Designing a nanobody against a bacterial Nudix hydrolase domain protein

The target is a bacterial protein containing a Nudix hydrolase domain, and the binder is a nanobody of 116 residues. Every structure and binding effect described here comes from computation, and none has been measured.

Target sequence: MRDELIQIVDENNREIGTAPRRRMRAEVLIHRACYILVSNSAGELLLQRRTLTKDIYPGALEVAAGGVVLAGESYELSAARELAEELGICGVELRRRFDHFHDAPDNRVWGRVYTCTWDGRLILQPEEVSEAFFLPPAEALARCRCEPSTPDGRVILERLLAQPAGE

Starting nanobody: QVQLQESGGGLVQAGGSLRLSCVASGRISSTSLLVWFRQAPGKERKFVAAILRGSTAYAESVKGRFTISRDNAKNTVHLQMNSLKPEDTAVYYCHSFDLSTGQEYWGKGTQVTVSS

This is the structural model for those sequences.
């Protein structure tokens, strides 16, 4: 497994260096991640289930596609790459919604949240995603509040749904 | 502190109807997600229905039979349950989550038993 170089930032999301993924995780270094909430034309939100082989949050529900931004990678390039790799989604317009700092004892990350619309076929990356399905947003949040789910994804969904417009 | 209290449960024959109510002791904000969950004996708690800003969602197993609604003036959420089946037997829980403040509350549940 490759030990990818990760973009490291400070508490104000300013670039301060790079580190291998293992060091970023071991030292809980502040890094960047993209989060992409995918909807279909009916307004339903895509949920994913993480495989049981994931090193964090195995088997958990996750409302956003995405991942860690690599050294030298922009948020937008990272988001497009992760959509293609995890879900087989290409050629979509990414709408930037907000930035979100997740600051927990095991994970400190400057997230950038995007939305996009996809009605095509999903091609799941089997090493990462065990299942995916579309749900109305209220049901998606209700499920994430009663089943194990990624904590950063849950908070991002809550914040997105708190906004009265667009969704 | 808001408290939620469910009522309207009971014993009913298959094909019958019940109307559950969940009354909040304080004001439920317009940004609150309101949810009914249910838990059958020995099973995990499962989603039944939700309402957020007038938008509703239902578990597949209850679509067309159950209706969630909200009465803001009375701080009450309802679950109208029609065409009840024995598999609907469970304790039904009301849950609220305020998206703007992060405050959440759970009711103590009301038993629904559907006999064949």
């Amino acid at each position: 497994m490759r030990d990818e170089l990760i973009q490291i930032v400070d508490e104000n999301n300013r670039e301060i260096g790079t580190a291998p993924r293992r060091r970023m995780r071991a030292e809980v270094l502040i890094h960047r991640a993209c989060y992409i909430l995918v909807s279909n034309s009916a307004g339903e939100l895509l949920l994913q289930r993480r495989t049981l082989t994931k090193d964090i949050y195995p088997g958990a529900l996750e409302v956003a596609a995405g991942g860690v931004v690599l050294a030298g990678e922009s948020y937008e390039l990272s988001a497009a790459r992760e959509l293609a790799e995890e879900l087989g989604i290409c050629g979509v317009e990414l709408r930037r919604r907000f930035d979100h700092f997740h600051d927990a004892p095991d994970n400190r990350v400057w997230g950038r949240v995007y939305t996009c619309t996809w009605d095509g076929r999903l091609i799941l990356q089997p090493e990462e995603v065990s299942e995916a399905f579309f749900l109305p947003p209220a049901e998606a949040l209700a499920r994430c509040r009663c089943e194990p789910s990624t904590p950063d994804g849950r908070v991002i969904l809550e914040r997105l749904l708190a906004q009265p417009a667009g969704e | 502190q808001v408290q939620l209290q469910e009522s309207g449960g009971g014993l009913v024959q298959a094909g019958g109807s019940l109307r559950l109510s969940c009354v909040a002791s304080g004001r439920i904000s317009s940004t609150s997600l309101l949810v009914w969950f249910r838990q059958a004996p020995g099973k995990e708690r499962k989603f039944v229905a939700a309402i957020l800003r007038g938008s509703t969602a239902y578990a597949e197993s209850v679509k067309g039979r159950f209706t969630i609604s909200r009465d803001n003036a009375k701080n009450t959420v309802h679950l109208q349950m029609n065409s009840l089946k024995p598999e609907d037997t469970a304790v039904y829980y009301c849950h609220s989550f305020d998206l703007s403040t992060g405050q959440e509350y759970w009711g103590k549940g009301t038993q629904v038993t559907v006999s064949s």

Residues are numbered sequentially along each chain, with no antibody numbering scheme. The site lies near the target's C-terminus, on two helical stretches and their neighboring loops. One stretch presents Ala138, Glu139, Leu141, Ala142, Arg145 and Cys146, and the other Glu158, Leu161 and Ala162, so a nonpolar patch sits among charged side chains. The starting nanobody meets it with all three CDR loops and two framework phenylalanines.

The first mutant changes the nanobody's alanine 50 to serine, tyrosine 58 to asparagine and phenylalanine 97 to leucine. It is probably a far weaker binder than the starting design, which stays in place. Ala50 originally rests against the target's Ala138, Tyr58 grazes Glu139, and Phe97 lies against Arg145 and Glu158. The mutant cannot be placed reliably on the target, so its new contacts are unknown and no single mutation can be blamed.

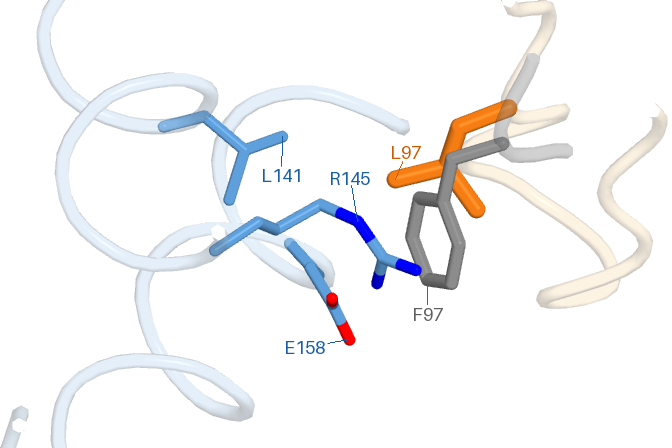
Phenylalanine 97 to leucine near the target's Leu141, Arg145 and Glu158, with the old side chain in gray, the new one in orange and target residues in blue. The close-ups each come from a single predicted structure, whose polar contacts are dashed; the discussion ignores those that don't recur across predictions.

Changing arginine 53 to glycine is predicted to cost a great deal of affinity. This CDR2 arginine hydrogen bonds to the target's backbone at Leu161 and Ala162, and without it no dependable complex emerges. Glycine has no side chain to reach those atoms and may also loosen the loop. Arg53 stays.

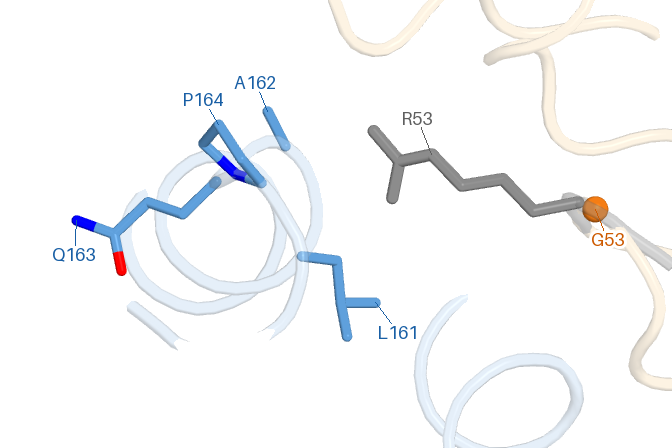
Arginine 53 to glycine, with the target's Leu161, Ala162, Gln163 and Pro164.

With glutamate 104 changed to glutamine, the interface is expected to bind far worse. Glu104, in CDR3, forms a salt bridge with the target's Arg145, while the mutant's position on the target is uncertain. Glutamine is nearly the same size but neutral, which suggests that the charge is what matters. The glutamate is kept.

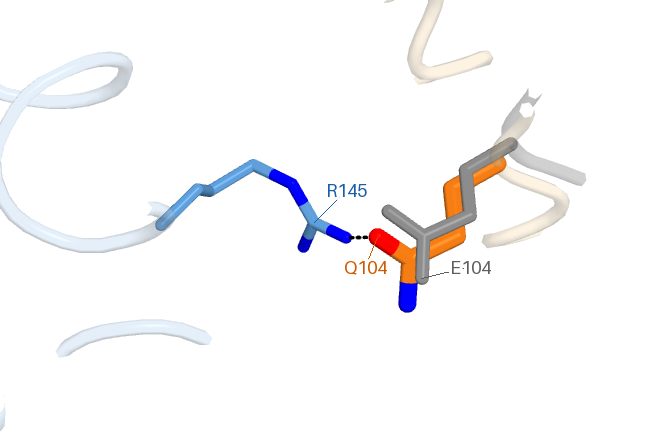
Glutamate 104 to glutamine, with the target's Arg145.

Next come valine 35 to arginine, leucine 52 to isoleucine and phenylalanine 97 to leucine. Modelling suggests much poorer binding, and all three are dropped. Val35 sits against the target's Ala142, and Leu52 brushes Ala138. A long, charged arginine could be awkward in the valine's place, but the ring at 97 is also gone, and there is no trustworthy complex to separate the causes.

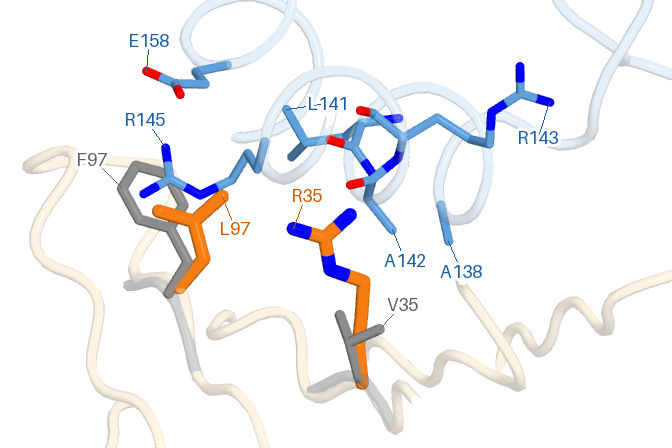
Phenylalanine 97 to leucine and valine 35 to arginine, laid onto the earlier design's pose, with target residues including Ala142, Arg145 and Glu158.

If leucine 52 becomes phenylalanine and serine 100 becomes leucine, the starting design is predicted to be outperformed. Where Leu52 only skimmed the target's Ala138, Phe52 nestles against Ala138, Leu141 and Leu161, spanning both helical stretches. Leu100 adds a faint touch on Ala162, where serine had no lasting contact. The nanobody's Thr31 now meets Ala162, and Ser55 meets Pro137 and hydrogen bonds to the backbone of Ala138. In exchange, Leu33 leaves Ala138, and Val35 and Phe37 leave Ala142. The larger ring filling the nonpolar patch is the likelier explanation, though it is not tested alone. This becomes the best design so far.

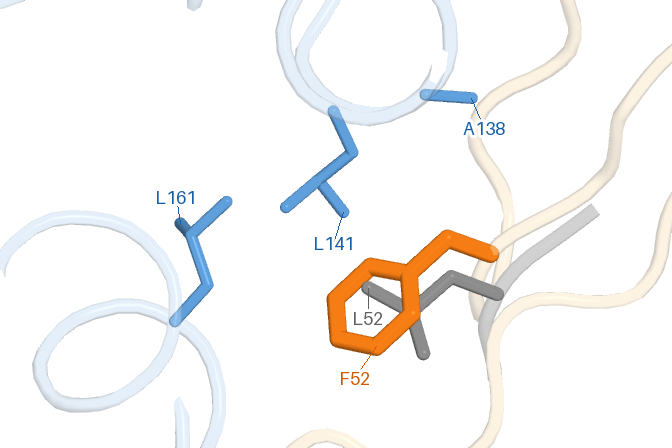
Leucine 52 to phenylalanine, with the target's Ala138, Leu141 and Leu161.

Threonine 31 to lysine, leucine 33 to valine and phenylalanine 97 to isoleucine together seem, in the prediction, to hurt binding badly. The original residues touch the target's Ala162, Leu141 and the Arg145 and Glu158 pair, respectively. Smaller side chains at 33 and 97 might leave gaps, but the mutant has no reliable placement to check this against. It is set aside.

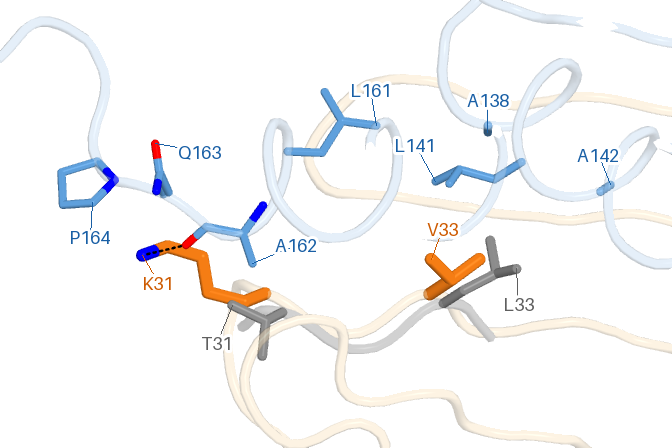
Leucine 33 to valine and threonine 31 to lysine, with target residues including Leu141, Leu161 and Ala162.

Against the best design so far, a mutant with leucine 33 to isoleucine, serine 55 to asparagine and phenylalanine 97 to leucine is probably much weaker. It disturbs the contacts with the target's Leu141, with Pro137 and Ala138, and with Arg145 and Glu158, and what replaces them is unresolved. Every mutant with leucine or isoleucine at 97 has fared this way, hinting that branched nonpolar side chains suit it poorly, though always alongside other mutations. Nothing is carried forward.

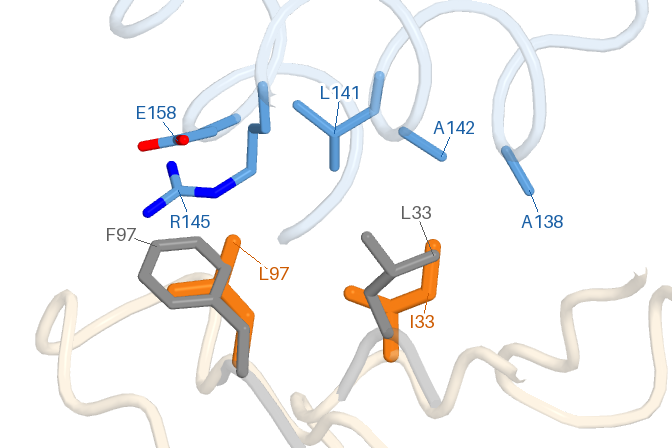
Leucine 33 to isoleucine and phenylalanine 97 to leucine, with target residues including Leu141, Arg145 and Glu158.

Changing only phenylalanine 97 to tyrosine brings a predicted gain in affinity. The ring still lies against the target's Arg145 and Glu158, and the residue now also hydrogen bonds to Glu158. Tyrosine's hydroxyl is a natural partner for a carboxylate, and as it is the only addition, that bond probably explains the gain. Tyr97 joins the best design so far.

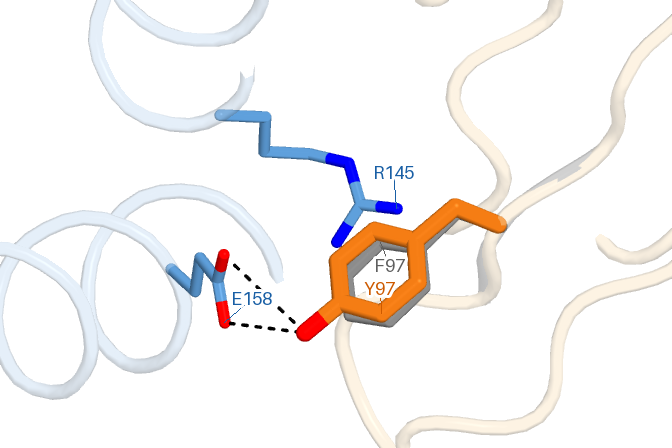
Phenylalanine 97 to tyrosine, with the target's Arg145 and Glu158.

With phenylalanine 52 to leucine, threonine 56 to isoleucine and tyrosine 97 to phenylalanine, the modelled interface binds worse. Leu52 reaches the target's Leu161 but not Ala138 or Leu141, Ile56 loses threonine's light touch on Pro136 and Ala138, and Phe97 gives up the bond to Glu158. The nanobody's Leu33 and Val35 pick up alanine contacts, while Thr31 loses Ala162 and Ser55 loses Pro137 and its hydrogen bond. This largely undoes the earlier gains in contact, and the mutant is discarded.

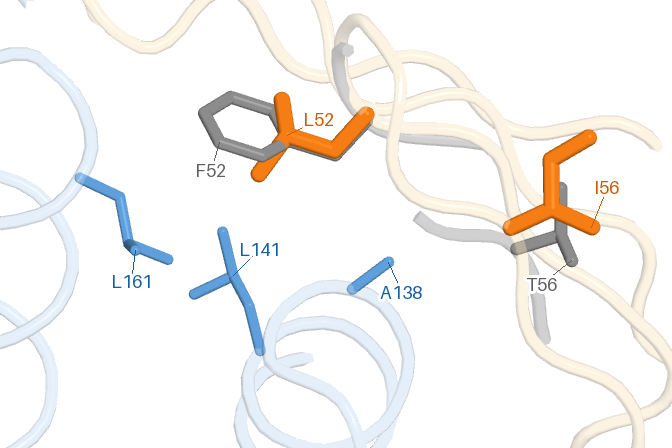
Phenylalanine 52 to leucine and threonine 56 to isoleucine, with the target's Ala138, Leu141 and Leu161.

For serine 30 to arginine, alanine 57 to glycine and glycine 102 to lysine, the calculation suggests better binding. Lys102 forms a salt bridge with the target's Glu158, where glycine made no stable contact. Position 30 stays clear of the target, and Gly57 only brushes Ala138 and Glu139, which alanine pressed against. Nearby, the nanobody's Leu33 and Ala50 settle onto Ala138, and Phe47 onto Glu139. The new charge pair or a closer fit could be responsible, and all three mutations enter the best design so far.

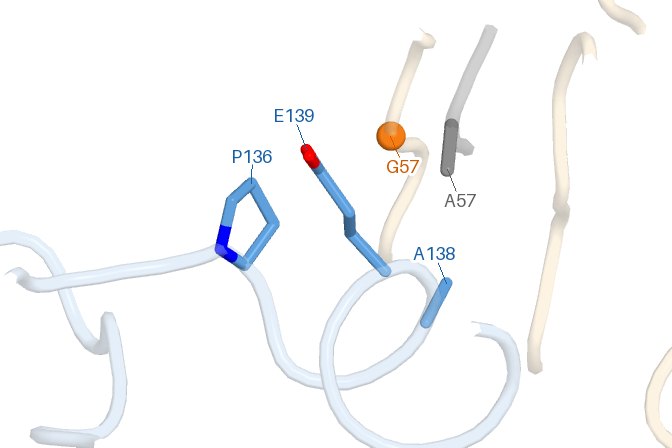
Alanine 57 to glycine, with the target's Pro136, Ala138 and Glu139.

Should tyrosine 58 become glutamine and tyrosine 97 asparagine, the best design so far is expected to remain the better binder. Tyr58 has been hydrogen bonding through its backbone to the target's Glu139, which Gln58 hardly reaches. Asn97 touches and hydrogen bonds to Arg145 but lets go of Glu158, apparently too short to serve both. The nanobody's Leu33 also loses Ala138, and Leu99 loses Leu161. Both tyrosines stay.

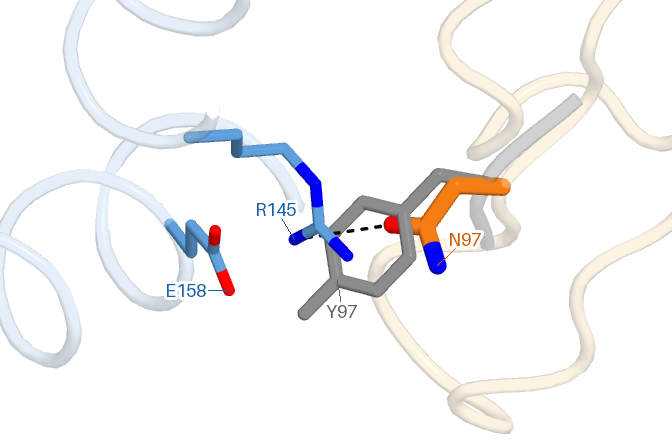
Tyrosine 97 to asparagine, with the target's Arg145 and Glu158.

Arginine 30 to serine, glycine 57 to alanine and tyrosine 97 to serine appear to hurt computed binding. Position 30 still makes no lasting contact, and Ala57 again rests on the target's Ala138 and Glu139. Ser97 hydrogen bonds to Arg145 but offers no ring and nothing for Glu158. The nanobody's Leu33 trades Ala138 for Arg145, Phe37 loses Cys146, and Phe47 loses Glu139. A small polar residue again seems no substitute for tyrosine, although the other mutations may contribute. None is kept.

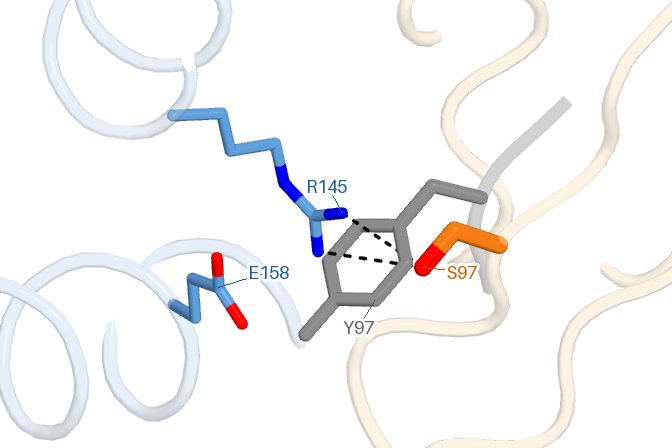
Tyrosine 97 to serine, with the target's Arg145 and Glu158.

The mutant with arginine 30 to asparagine, glycine 57 to histidine and lysine 102 to tyrosine is probably far weaker than the best design so far, which stands. Asn30 stays off the target, His57 leans on its Ala138 and Glu139, and Tyr102 lies against Val155 and Glu158 without the salt bridge. The nanobody's Val35 regains Ala142, but Thr31 loses Ala162, and Leu33 and Ala50 lose Ala138. The missing charge, or bulk at 57 holding neighbors away, could explain the drop.

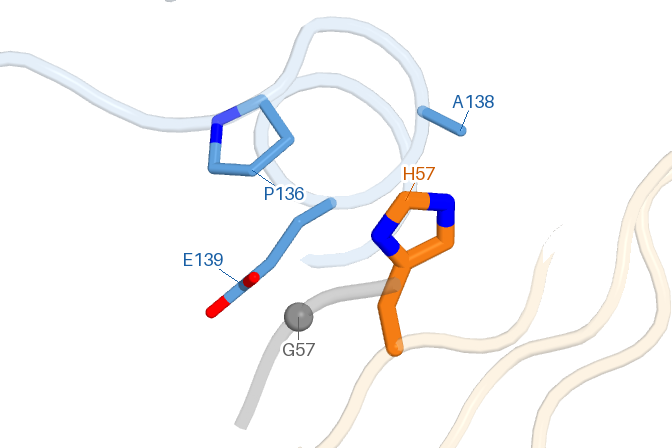
Glycine 57 to histidine, with the target's Pro136, Ala138 and Glu139.

With alanine 50 to serine and tyrosine 97 to phenylalanine, the nanobody loses much of its predicted affinity. Ser50 keeps contact with the target's Ala138 and adds a hydrogen bond to its backbone, while Phe97 keeps its place but loses the bond to Glu158. The contacts do not explain so large a fall, though burying a polar serine may carry a cost. Both are rejected.

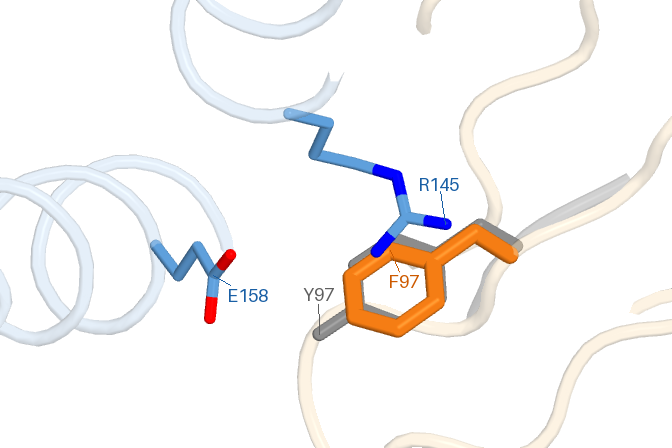
Tyrosine 97 to phenylalanine, with the target's Arg145 and Glu158.

For isoleucine 51 to leucine, the modelled interface binds about the same. Either side chain only skims the target's Ala138, so this CDR2 position seems peripheral. The nanobody's Leu33 slips off Ala138 with little apparent cost, and Ile51 is retained.

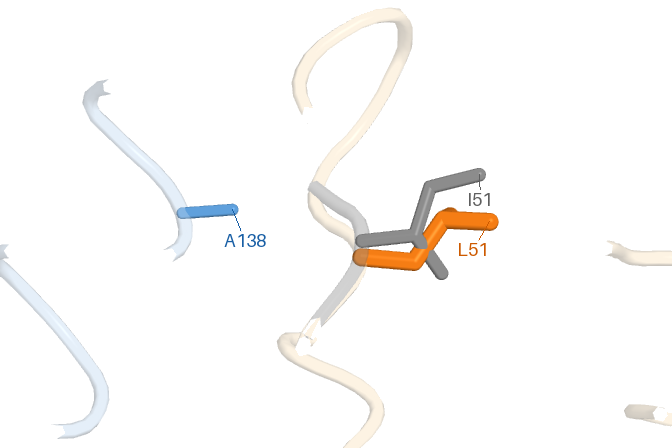
Isoleucine 51 to leucine, with the target's Ala138.

For phenylalanine 52 to leucine, serine 55 to leucine and leucine 99 to asparagine, the prediction points to much poorer binding. These remove the ring over the nonpolar patch, the serine that bonds to the backbone of the target's Ala138, and the leucine covering Leu141, Glu158 and Leu161. No credible complex results, so their separate effects are unknown, and the mutant is dropped.

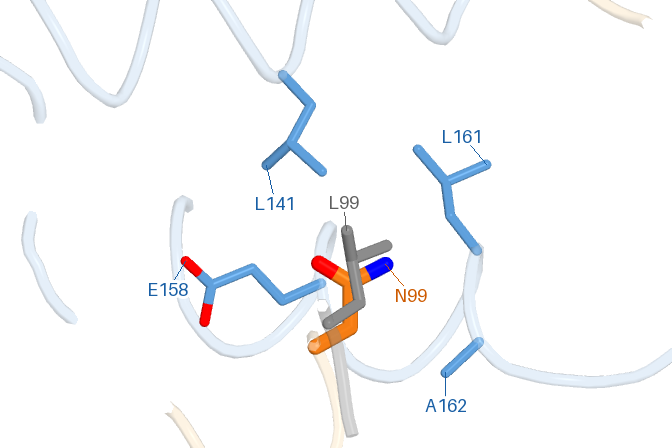
Leucine 99 to asparagine, with the target's Leu141, Glu158, Leu161 and Ala162.

The best design overall carries serine 30 to arginine, leucine 52 to phenylalanine, alanine 57 to glycine, phenylalanine 97 to tyrosine, serine 100 to leucine and glycine 102 to lysine. It is predicted to bind far better than the start, with a confidently modelled interface.

Final nanobody: QVQLQESGGGLVQAGGSLRLSCVASGRISRTSLLVWFRQAPGKERKFVAAIFRGSTGYAESVKGRFTISRDNAKNTVHLQMNSLKPEDTAVYYCHSYDLLTKQEYWGKGTQVTVSS

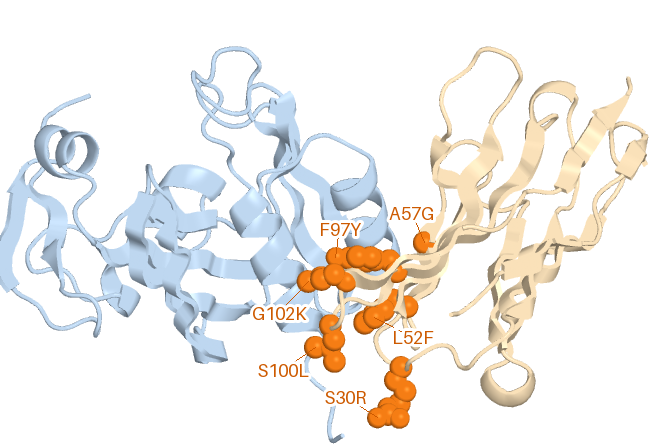
The whole final complex, with the target in pale blue, the nanobody in pale orange and the side chains that differ from the start as orange spheres.

The predictions favor a binder that covers the target's Ala138, Leu141 and Leu161 with nonpolar side chains, here Phe52, Leu33, Leu99 and the small Ala50, while Phe37 and Phe47 cover Cys146, Glu139 and Ala142. They also favor polar partners around that patch: Glu104 and His95 for the target's Arg145, Lys102 for Glu158, and Tyr97 lying against both while hydrogen bonding to Glu158. The target's backbone takes hydrogen bonds from Arg53 at Leu161 and Gln163, and from Ser55 at Ala138.

Single mutations give the firmest advice: keep arginine at 53 and a negative charge at 104, and prefer tyrosine to phenylalanine at 97. Less certainly, since the evidence comes from combined mutations, the predictions argue against a nonaromatic residue at 52 or 97, serine at 50, bulk at 55 or 57, and giving up the positive charge at 102.